# Nanobody edits against a DUF5615 domain-containing protein from Spirosoma

Target sequence: MNVLLDEQIDVRMKLALQEFSACTVQDKGWLGVKNGVLRERLNQEGFRFFITADKNIPFQQNLTLTNFTIILLDTPTLLWPHQQQFIPKLTTLLTLPPETLVKIVHISVEGLSRGKKIASLKILLEPEQILFL

Starting nanobody, numbered sequentially along the chain: QVQLQESGGGLVQPGGSLRLSCAASGSLLSALFTGWYRQDPGKGRELVALILSDGDVFYAGSVKGRFTISRDNAKNTVYLEMSSLKPEDTAVYYCNAILKLGIGNYEYFWGQGTQVTVSS

Co-folded model of the target and the binder:
Amino acid sequence: MNVLLDEQIDVRMKLALQEFSACTVQDKGWLGVKNGVLRERLNQEGFRFFITADKNIPFQQNLTLTNFTIILLDTPTLLWPHQQQFIPKLTTLLTLPPETLVKIVHISVEGLSRGKKIASLKILLEPEQILFL
Amino acid sequence: QVQLQESGGGLVQPGGSLRLSCAASGSLLSALFTGWYRQDPGKGRELVALILSDGDVFYAGSVKGRFTISRDNAKNTVYLEMSSLKPEDTAVYYCNAILKLGIGNYEYFWGQGTQVTVSS
């Protein structure tokens, strides 16, 4: 399973997700690559998942050209204590079978944390793909 | 090993309702998720609904507001309540479950499928 971590994702997430063979855009030498080129590289290398904290979700206008699932971490901050709390939900979602053709999974914060603890995580939004018919 | 058996499919008129059941032969308490997929002839399976181990649910946009997934842990059963059914909902419906057996070791279980036909 091929999982690509965007540049806003703390590098410690790579170790936390090592059983899914997670790598970073830094590992691939893809820092600064524009979204159109990045999408094509993700498609060509057969990545199943792209994990990002960029709330201006990359590729959103051309999802029909995207062959992978985008997982958005809507985290309060980019600090590791906040990102770390997404790991259980991520671990579950990364086991989705290939038959699951979901384009975007948005994991949001419920009851915004006081200090370092997030009250809960919810899946909010998935853009619908209209296939033939 | 866990075996999944769907039931509750059938022929129904547009606007009608059905309740699908997916009974498991073993515990689903450790399942990372359970869910429903559907397949039209000649097409791949598409996600309909998921329920995660923490109770969080997810629906395909085409069924959101019309379908409800739920789980009864005491009965080891997952349900899909379908309402306002449309001819486009005609498909074979499959339940599945994913259990973690160990580090990097996941097992996927699929039922045999149940036919839902929405037609006048």

Structures and binding changes alike were computed, not measured, the changes reflecting how a structure prediction model rated each variant's interface.

## CDR1 and CDR2 along the target's 89–95 stretch

The first trial made D54K+F58L in the starting design, the initial running best. In CDR2, D54 formed a salt bridge with target K89, and F58 packed against target V102 and I123. The running best was predicted to remain the better binder. The pose shifted, L58 moved to target L131, and K54 found no steady partner. Binder D56 also lost its bridge to K89, so the reversed charge may have disturbed this pairing of acids with lysine.

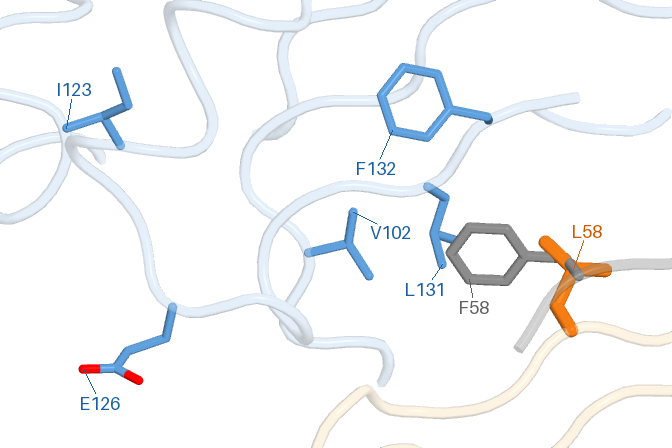
F58L near target V102, I123 and L131, with the old side chain gray, the new one orange and target residues blue. These views use one predicted model apiece and draw its polar contacts as dashes; a bond that most other predictions lack is treated as absent in the text.

L52F+I103N changed a CDR2 leucine resting on target T92 and I123 and a CDR3 isoleucine that grazed target E19. The variant was predicted to be much the weaker binder. No reliable pose emerged, so crowding by the larger ring was only a conjecture.

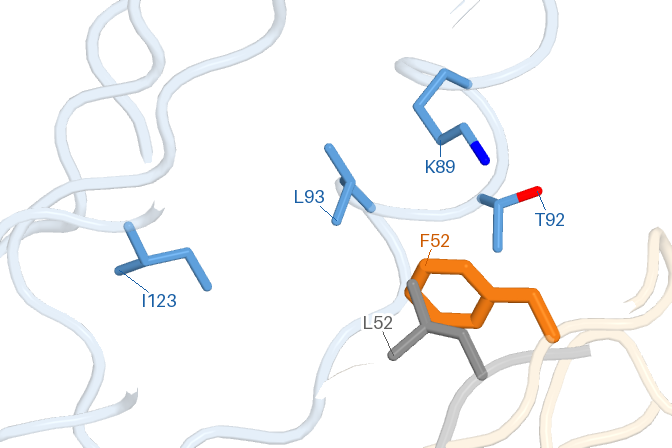
L52F beside target K89, T92, L93 and I123.

In L32V+D56T, the CDR1 leucine had packed against target T95, while D56 had bridged target K89 and K122 and hydrogen-bonded to the I123 backbone. The model suggested less avid binding. In a shifted pose, V32 met target T92 and T56 only brushed target L133. Losing a carboxylate that served two lysines was a plausible cost.

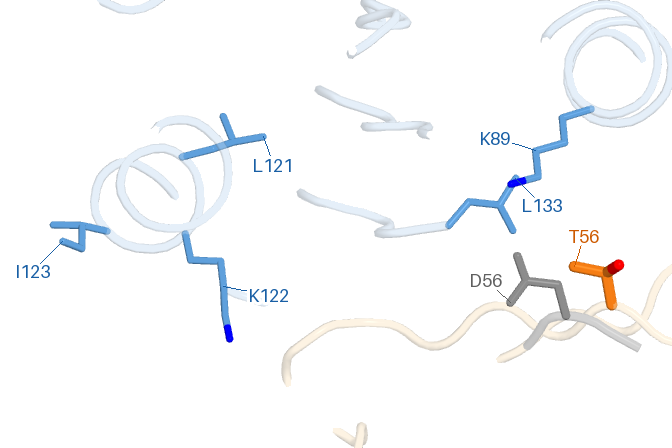
D56T with target K89, K122, I123 and L133.

L32H+L52K replaced the leucines lying against target T95 and against T92 and I123, respectively. In silico this looked like an upgrade, and it became the running best. H32 hardly touched T95, but K52 hydrogen-bonded to T92. The pose shifted, letting framework K43 bridge to target E128 and framework R45 pair its backbone with target E99 and L101. The gain may have come from this reseating more than from either side chain.

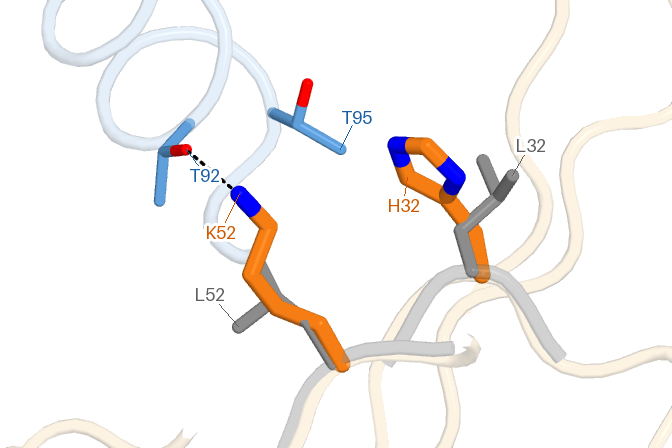
L52K and L32H near target T92 and T95, with the old binder laid onto the new pose.

K52H+K100Y altered that hydrogen bond donor and a CDR3 lysine paired with target E19. The predicted outlook was neutral, and the running best stayed. In a different pose, H52 packed against target T92 and Y100 against target F20 and T95, perhaps compensating for the lost polar contacts.

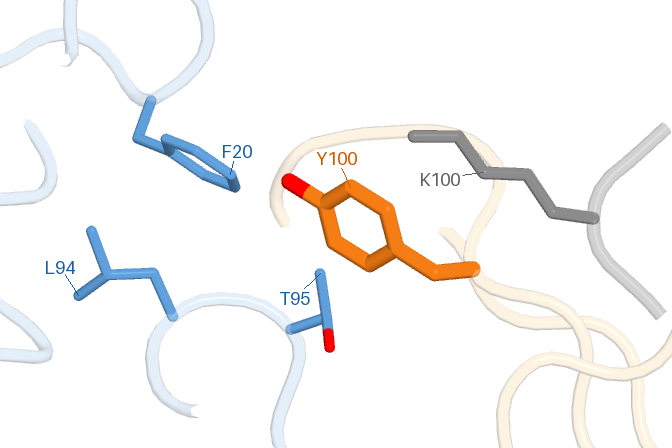
K100Y by target F20, L94 and T95, with the old binder laid onto the new pose.

L50F+N96F changed a CDR2 residue packed against target L96 and a CDR3 residue just reaching target P97. Recognition was predicted to deteriorate. F50 touched target T92 and L96, F96 made no lasting contact, and binder Y108 lost L96 while R45 lost its backbone bonds. The added bulk may have disturbed neighbouring contacts.

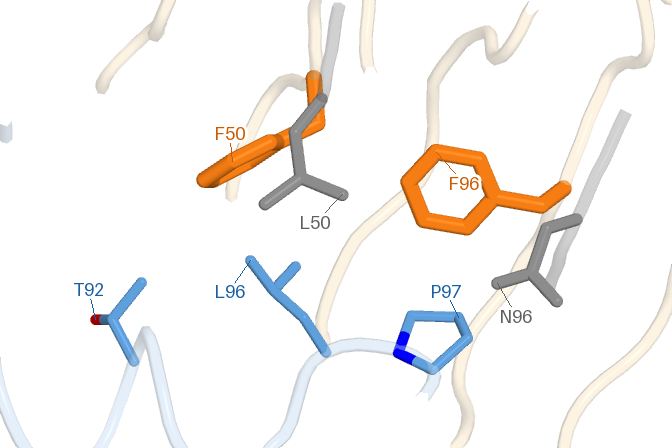
L50F and N96F with target T92, L96 and P97.

## CDR3 between target E19 and the 95–98 segment

H32P+Y106R replaced the histidine grazing target T95 and a tyrosine that hydrogen-bonded to target E19 and lay against F20 and T95. The running best was predicted to be by far the better binder. R106 gained a salt bridge to E19 and kept F20 but left T95, P32 had no steady contact, and binder I98 lost target P97. Charge pairing apparently could not offset the lost packing or a proline's constraint on CDR1.

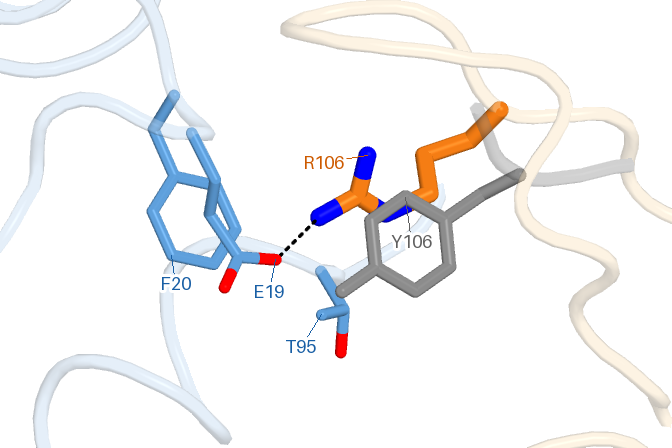
Y106R facing target E19, F20 and T95.

N96K+I98V edited the asparagine at the edge of target P97 and an isoleucine packed against target T95 and P97. This variant was computed to be a far weaker binder. It had no dependable pose, though a shorter side chain and a charge beside a nonpolar patch were both plausible liabilities.

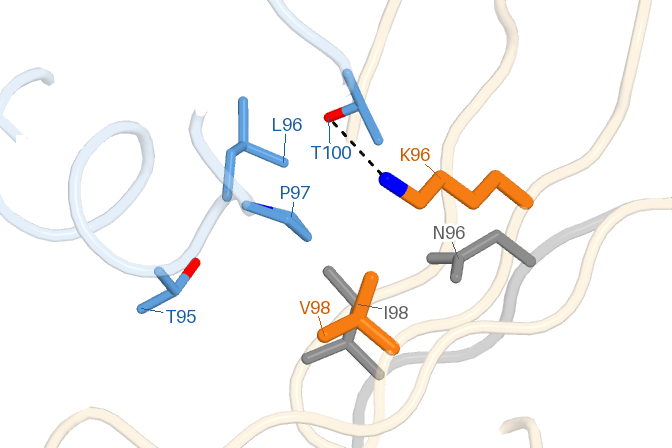
I98V and N96K near target T95, L96, P97 and T100.

I98G+Y108Q removed that isoleucine's side chain and replaced a tyrosine that covered target L96, P97 and P98 while hydrogen-bonding to the T95 backbone. Much less avid binding was expected. The model could not place the binder confidently, presumably because so much nonpolar surface was gone.

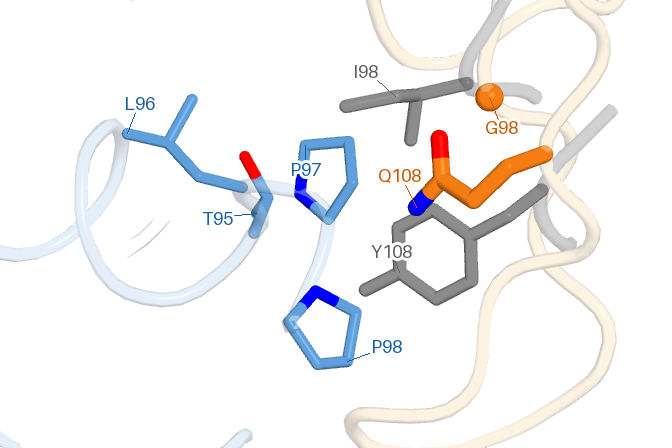
Y108Q and I98G by target T95, L96, P97 and P98.

F58L+Y108M changed the same tyrosine and F58, which by then only skimmed target T92. In silico it looked like a severe downgrade. L58 packed against target K89 and T92, but M108 kept only target P97, and framework Y37 and R45 lost contacts. Methionine, lacking both ring and hydroxyl, was probably a poor substitute.

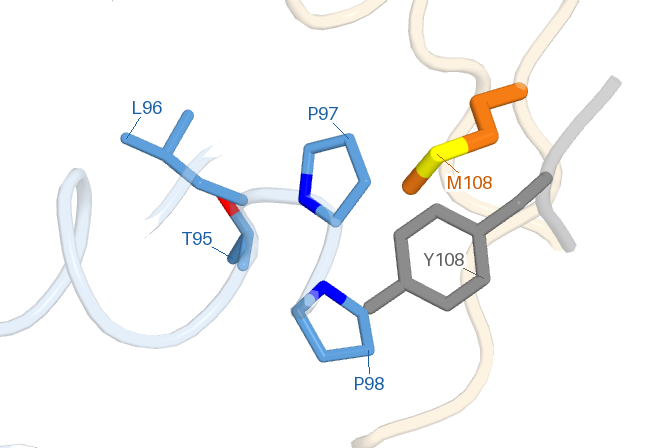
Y108M against target T95, L96, P97 and P98.

G104S+Y106Q altered a glycine whose backbone bonded to target E19 and the tyrosine spanning target E19, F20 and T95. The predicted outlook was negative. S104 hydrogen-bonded to the backbone of E19 and F20, whereas Q106 barely reached F20 and T95. Extra hydrogen bonds again seemed not to replace aromatic packing.

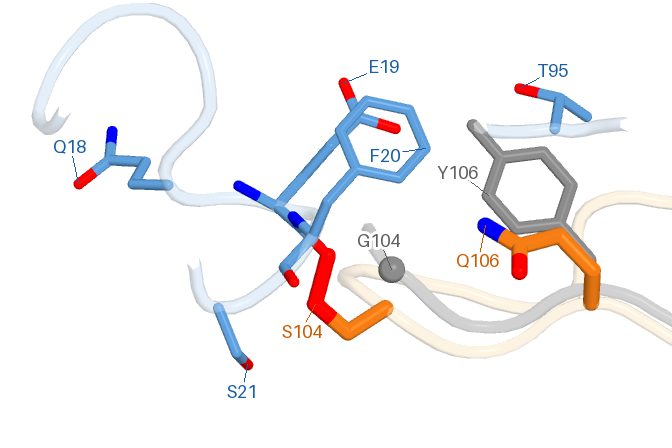
G104S and Y106Q near target E19, F20 and T95.

## CDR2 and CDR3 across the interface

F58E+I103P replaced the phenylalanine skimming target T92 and an isoleucine by then packed against target E19. Recognition was predicted to improve, and both edits joined the running best. E58 packed against target K89 without a salt bridge, and P103 scarcely touched E19. Binder L47 gained target L131, G61 paired backbones with target F132, and I98 gained target L96, although R45 lost its backbone bonds. An acid near lysine, a stiffer loop or the new strand contacts could each have helped.

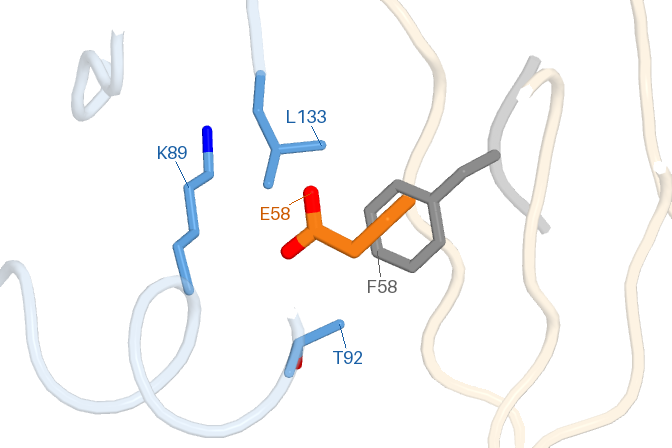
F58E with target K89, T92 and L133.

K52N+I98L changed the lysine bonded to target T92 and the isoleucine now spanning target T95, L96 and P97. The running best was predicted to remain much the better binder. No trustworthy pose was found. Leucine is as nonpolar as isoleucine but branches differently, so shape may have mattered at position 98.

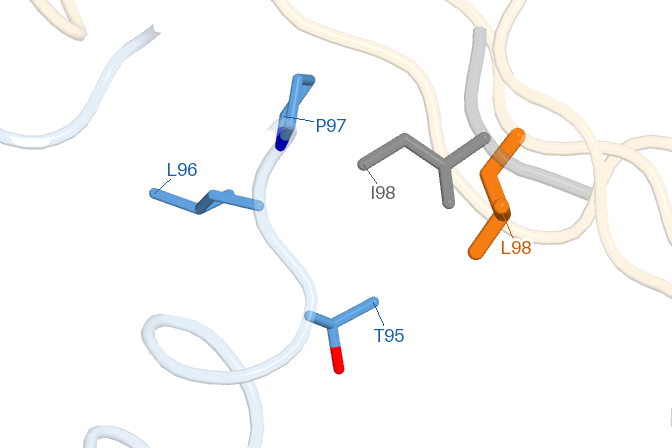
I98L near target T95, L96 and P97, with the variant laid onto the earlier design's pose.

K52N+Y108Q combined the same edit at target T92 with loss of the tyrosine over target residues 95–98. The variant was modelled as a far weaker binder. As with the earlier Q108 variant, no convincing pose appeared, consistent with a need for the ring.

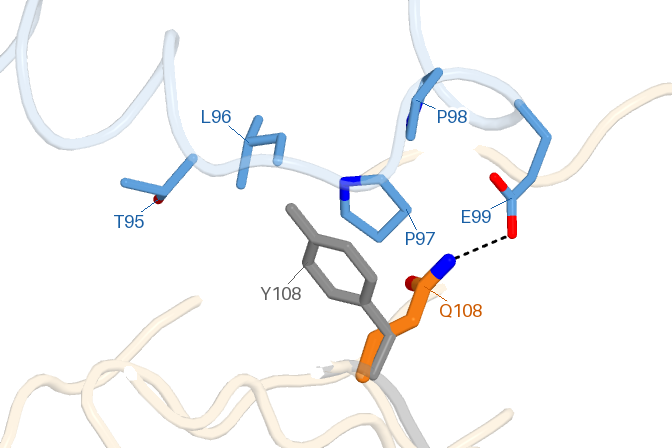
Y108Q beside target T95, L96, P97, P98 and E99.

E58Q+Y108F neutralised the acid against target K89 and removed the hydroxyl from the tyrosine bonded to the target T95 backbone. The model suggested much less avid binding. The pose was unresolved, leaving two small polar losses as inseparable candidates.

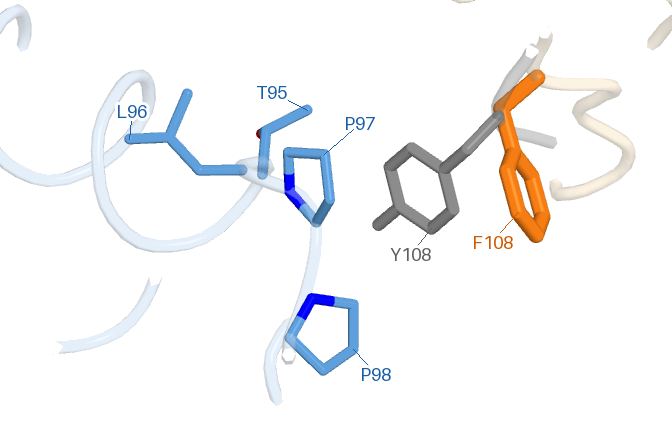
Y108F by target T95, L96, P97 and P98, with the variant laid onto the earlier design's pose.

G104P+Y108W changed the glycine bonded to target E19 and the tyrosine over target residues 95–98. In silico this looked like a downgrade. W108 preserved the tyrosine's hydrogen bond and packing, but P104, which has no backbone NH, lost the E19 bond. Binder F33, K52 and I98 also lost contacts, so either the proline or the larger ring could have been responsible.

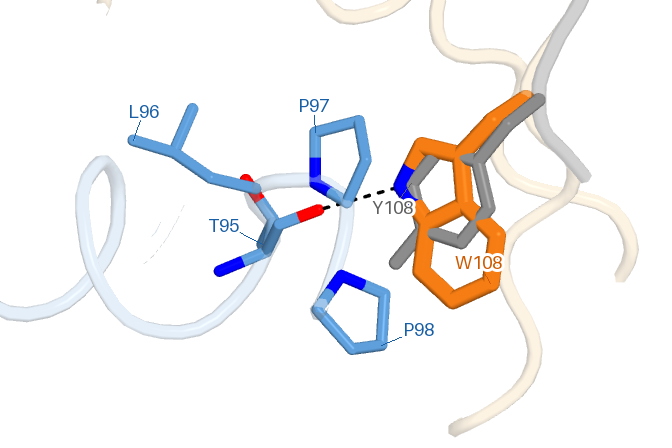
Y108W against target T95, L96, P97 and P98.

K52N+Y59D edited the lysine on target T92 and a CDR2 tyrosine at the fringe of target F132 and L133. The predicted outlook was neutral, and neither edit was kept. N52 made no steady contact, and D59 only grazed L133. Unless D59 compensated, the lysine's bond was dispensable, which pointed toward I98L and Y108Q in the earlier K52N variants.

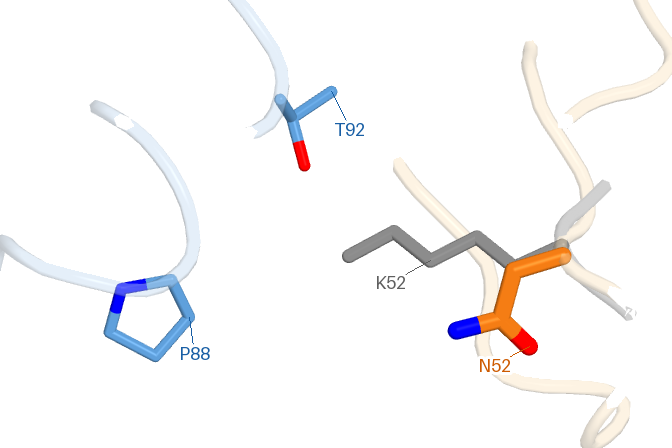
K52N near target P88 and T92.

L50F+Y108F enlarged the leucine on target L96 and removed the hydroxyl bonded to the target T95 backbone. Recognition was predicted to deteriorate sharply. F50 moved to target T92 and F108 retained only target P97, although binder E58 gained a salt bridge to target K89. Both F108 variants had fared poorly, suggesting that the hydrogen bond held the ring in place.

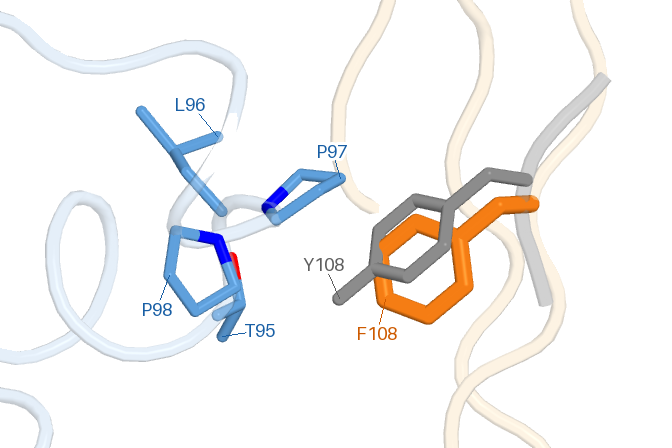
Y108F with target T95, L96, P97 and P98.

## The complex as a whole

The overall best design carried L32H+L52K+F58E+I103P. It had a confidently modelled interface and was predicted to bind far better than the start.

Final sequence: QVQLQESGGGLVQPGGSLRLSCAASGSLLSAHFTGWYRQDPGKGRELVALIKSDGDVEYAGSVKGRFTISRDNAKNTVYLEMSSLKPEDTAVYYCNAILKLGPGNYEYFWGQGTQVTVSS

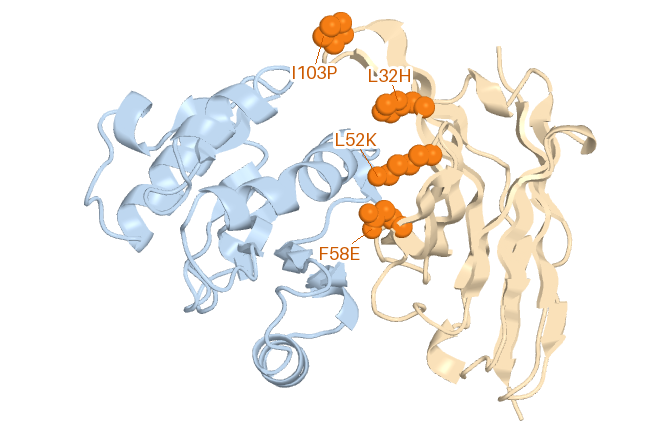
The whole final complex, with the target pale blue, the binder pale orange and the side chains that differ from the start as orange spheres.

Because edits came in pairs, the preferences at single positions remained inferences. Above all, the predictions favored close coverage of target T95–P98, with isoleucine at binder position 98 and an aromatic hydrogen bond donor, preferably tyrosine, at 108. Framework Y37 and W110 extended this packing to target T100, and L50 lay against target L96. Around target E19, they favored Y106 and a glycine at 104, with K100 supplying a salt bridge that appeared replaceable.

Elsewhere, the predictions favored polar residues at binder position 52, near target T92, and accommodated an acid at 58, near target K89. Framework K43, L47 and G61 completed the interface at target E128, L131 and F132. They disfavored variants that reshaped I98, removed the ring or donor at 108, put phenylalanine at 50 or 52, or traded the packing of Y106 for polar contacts.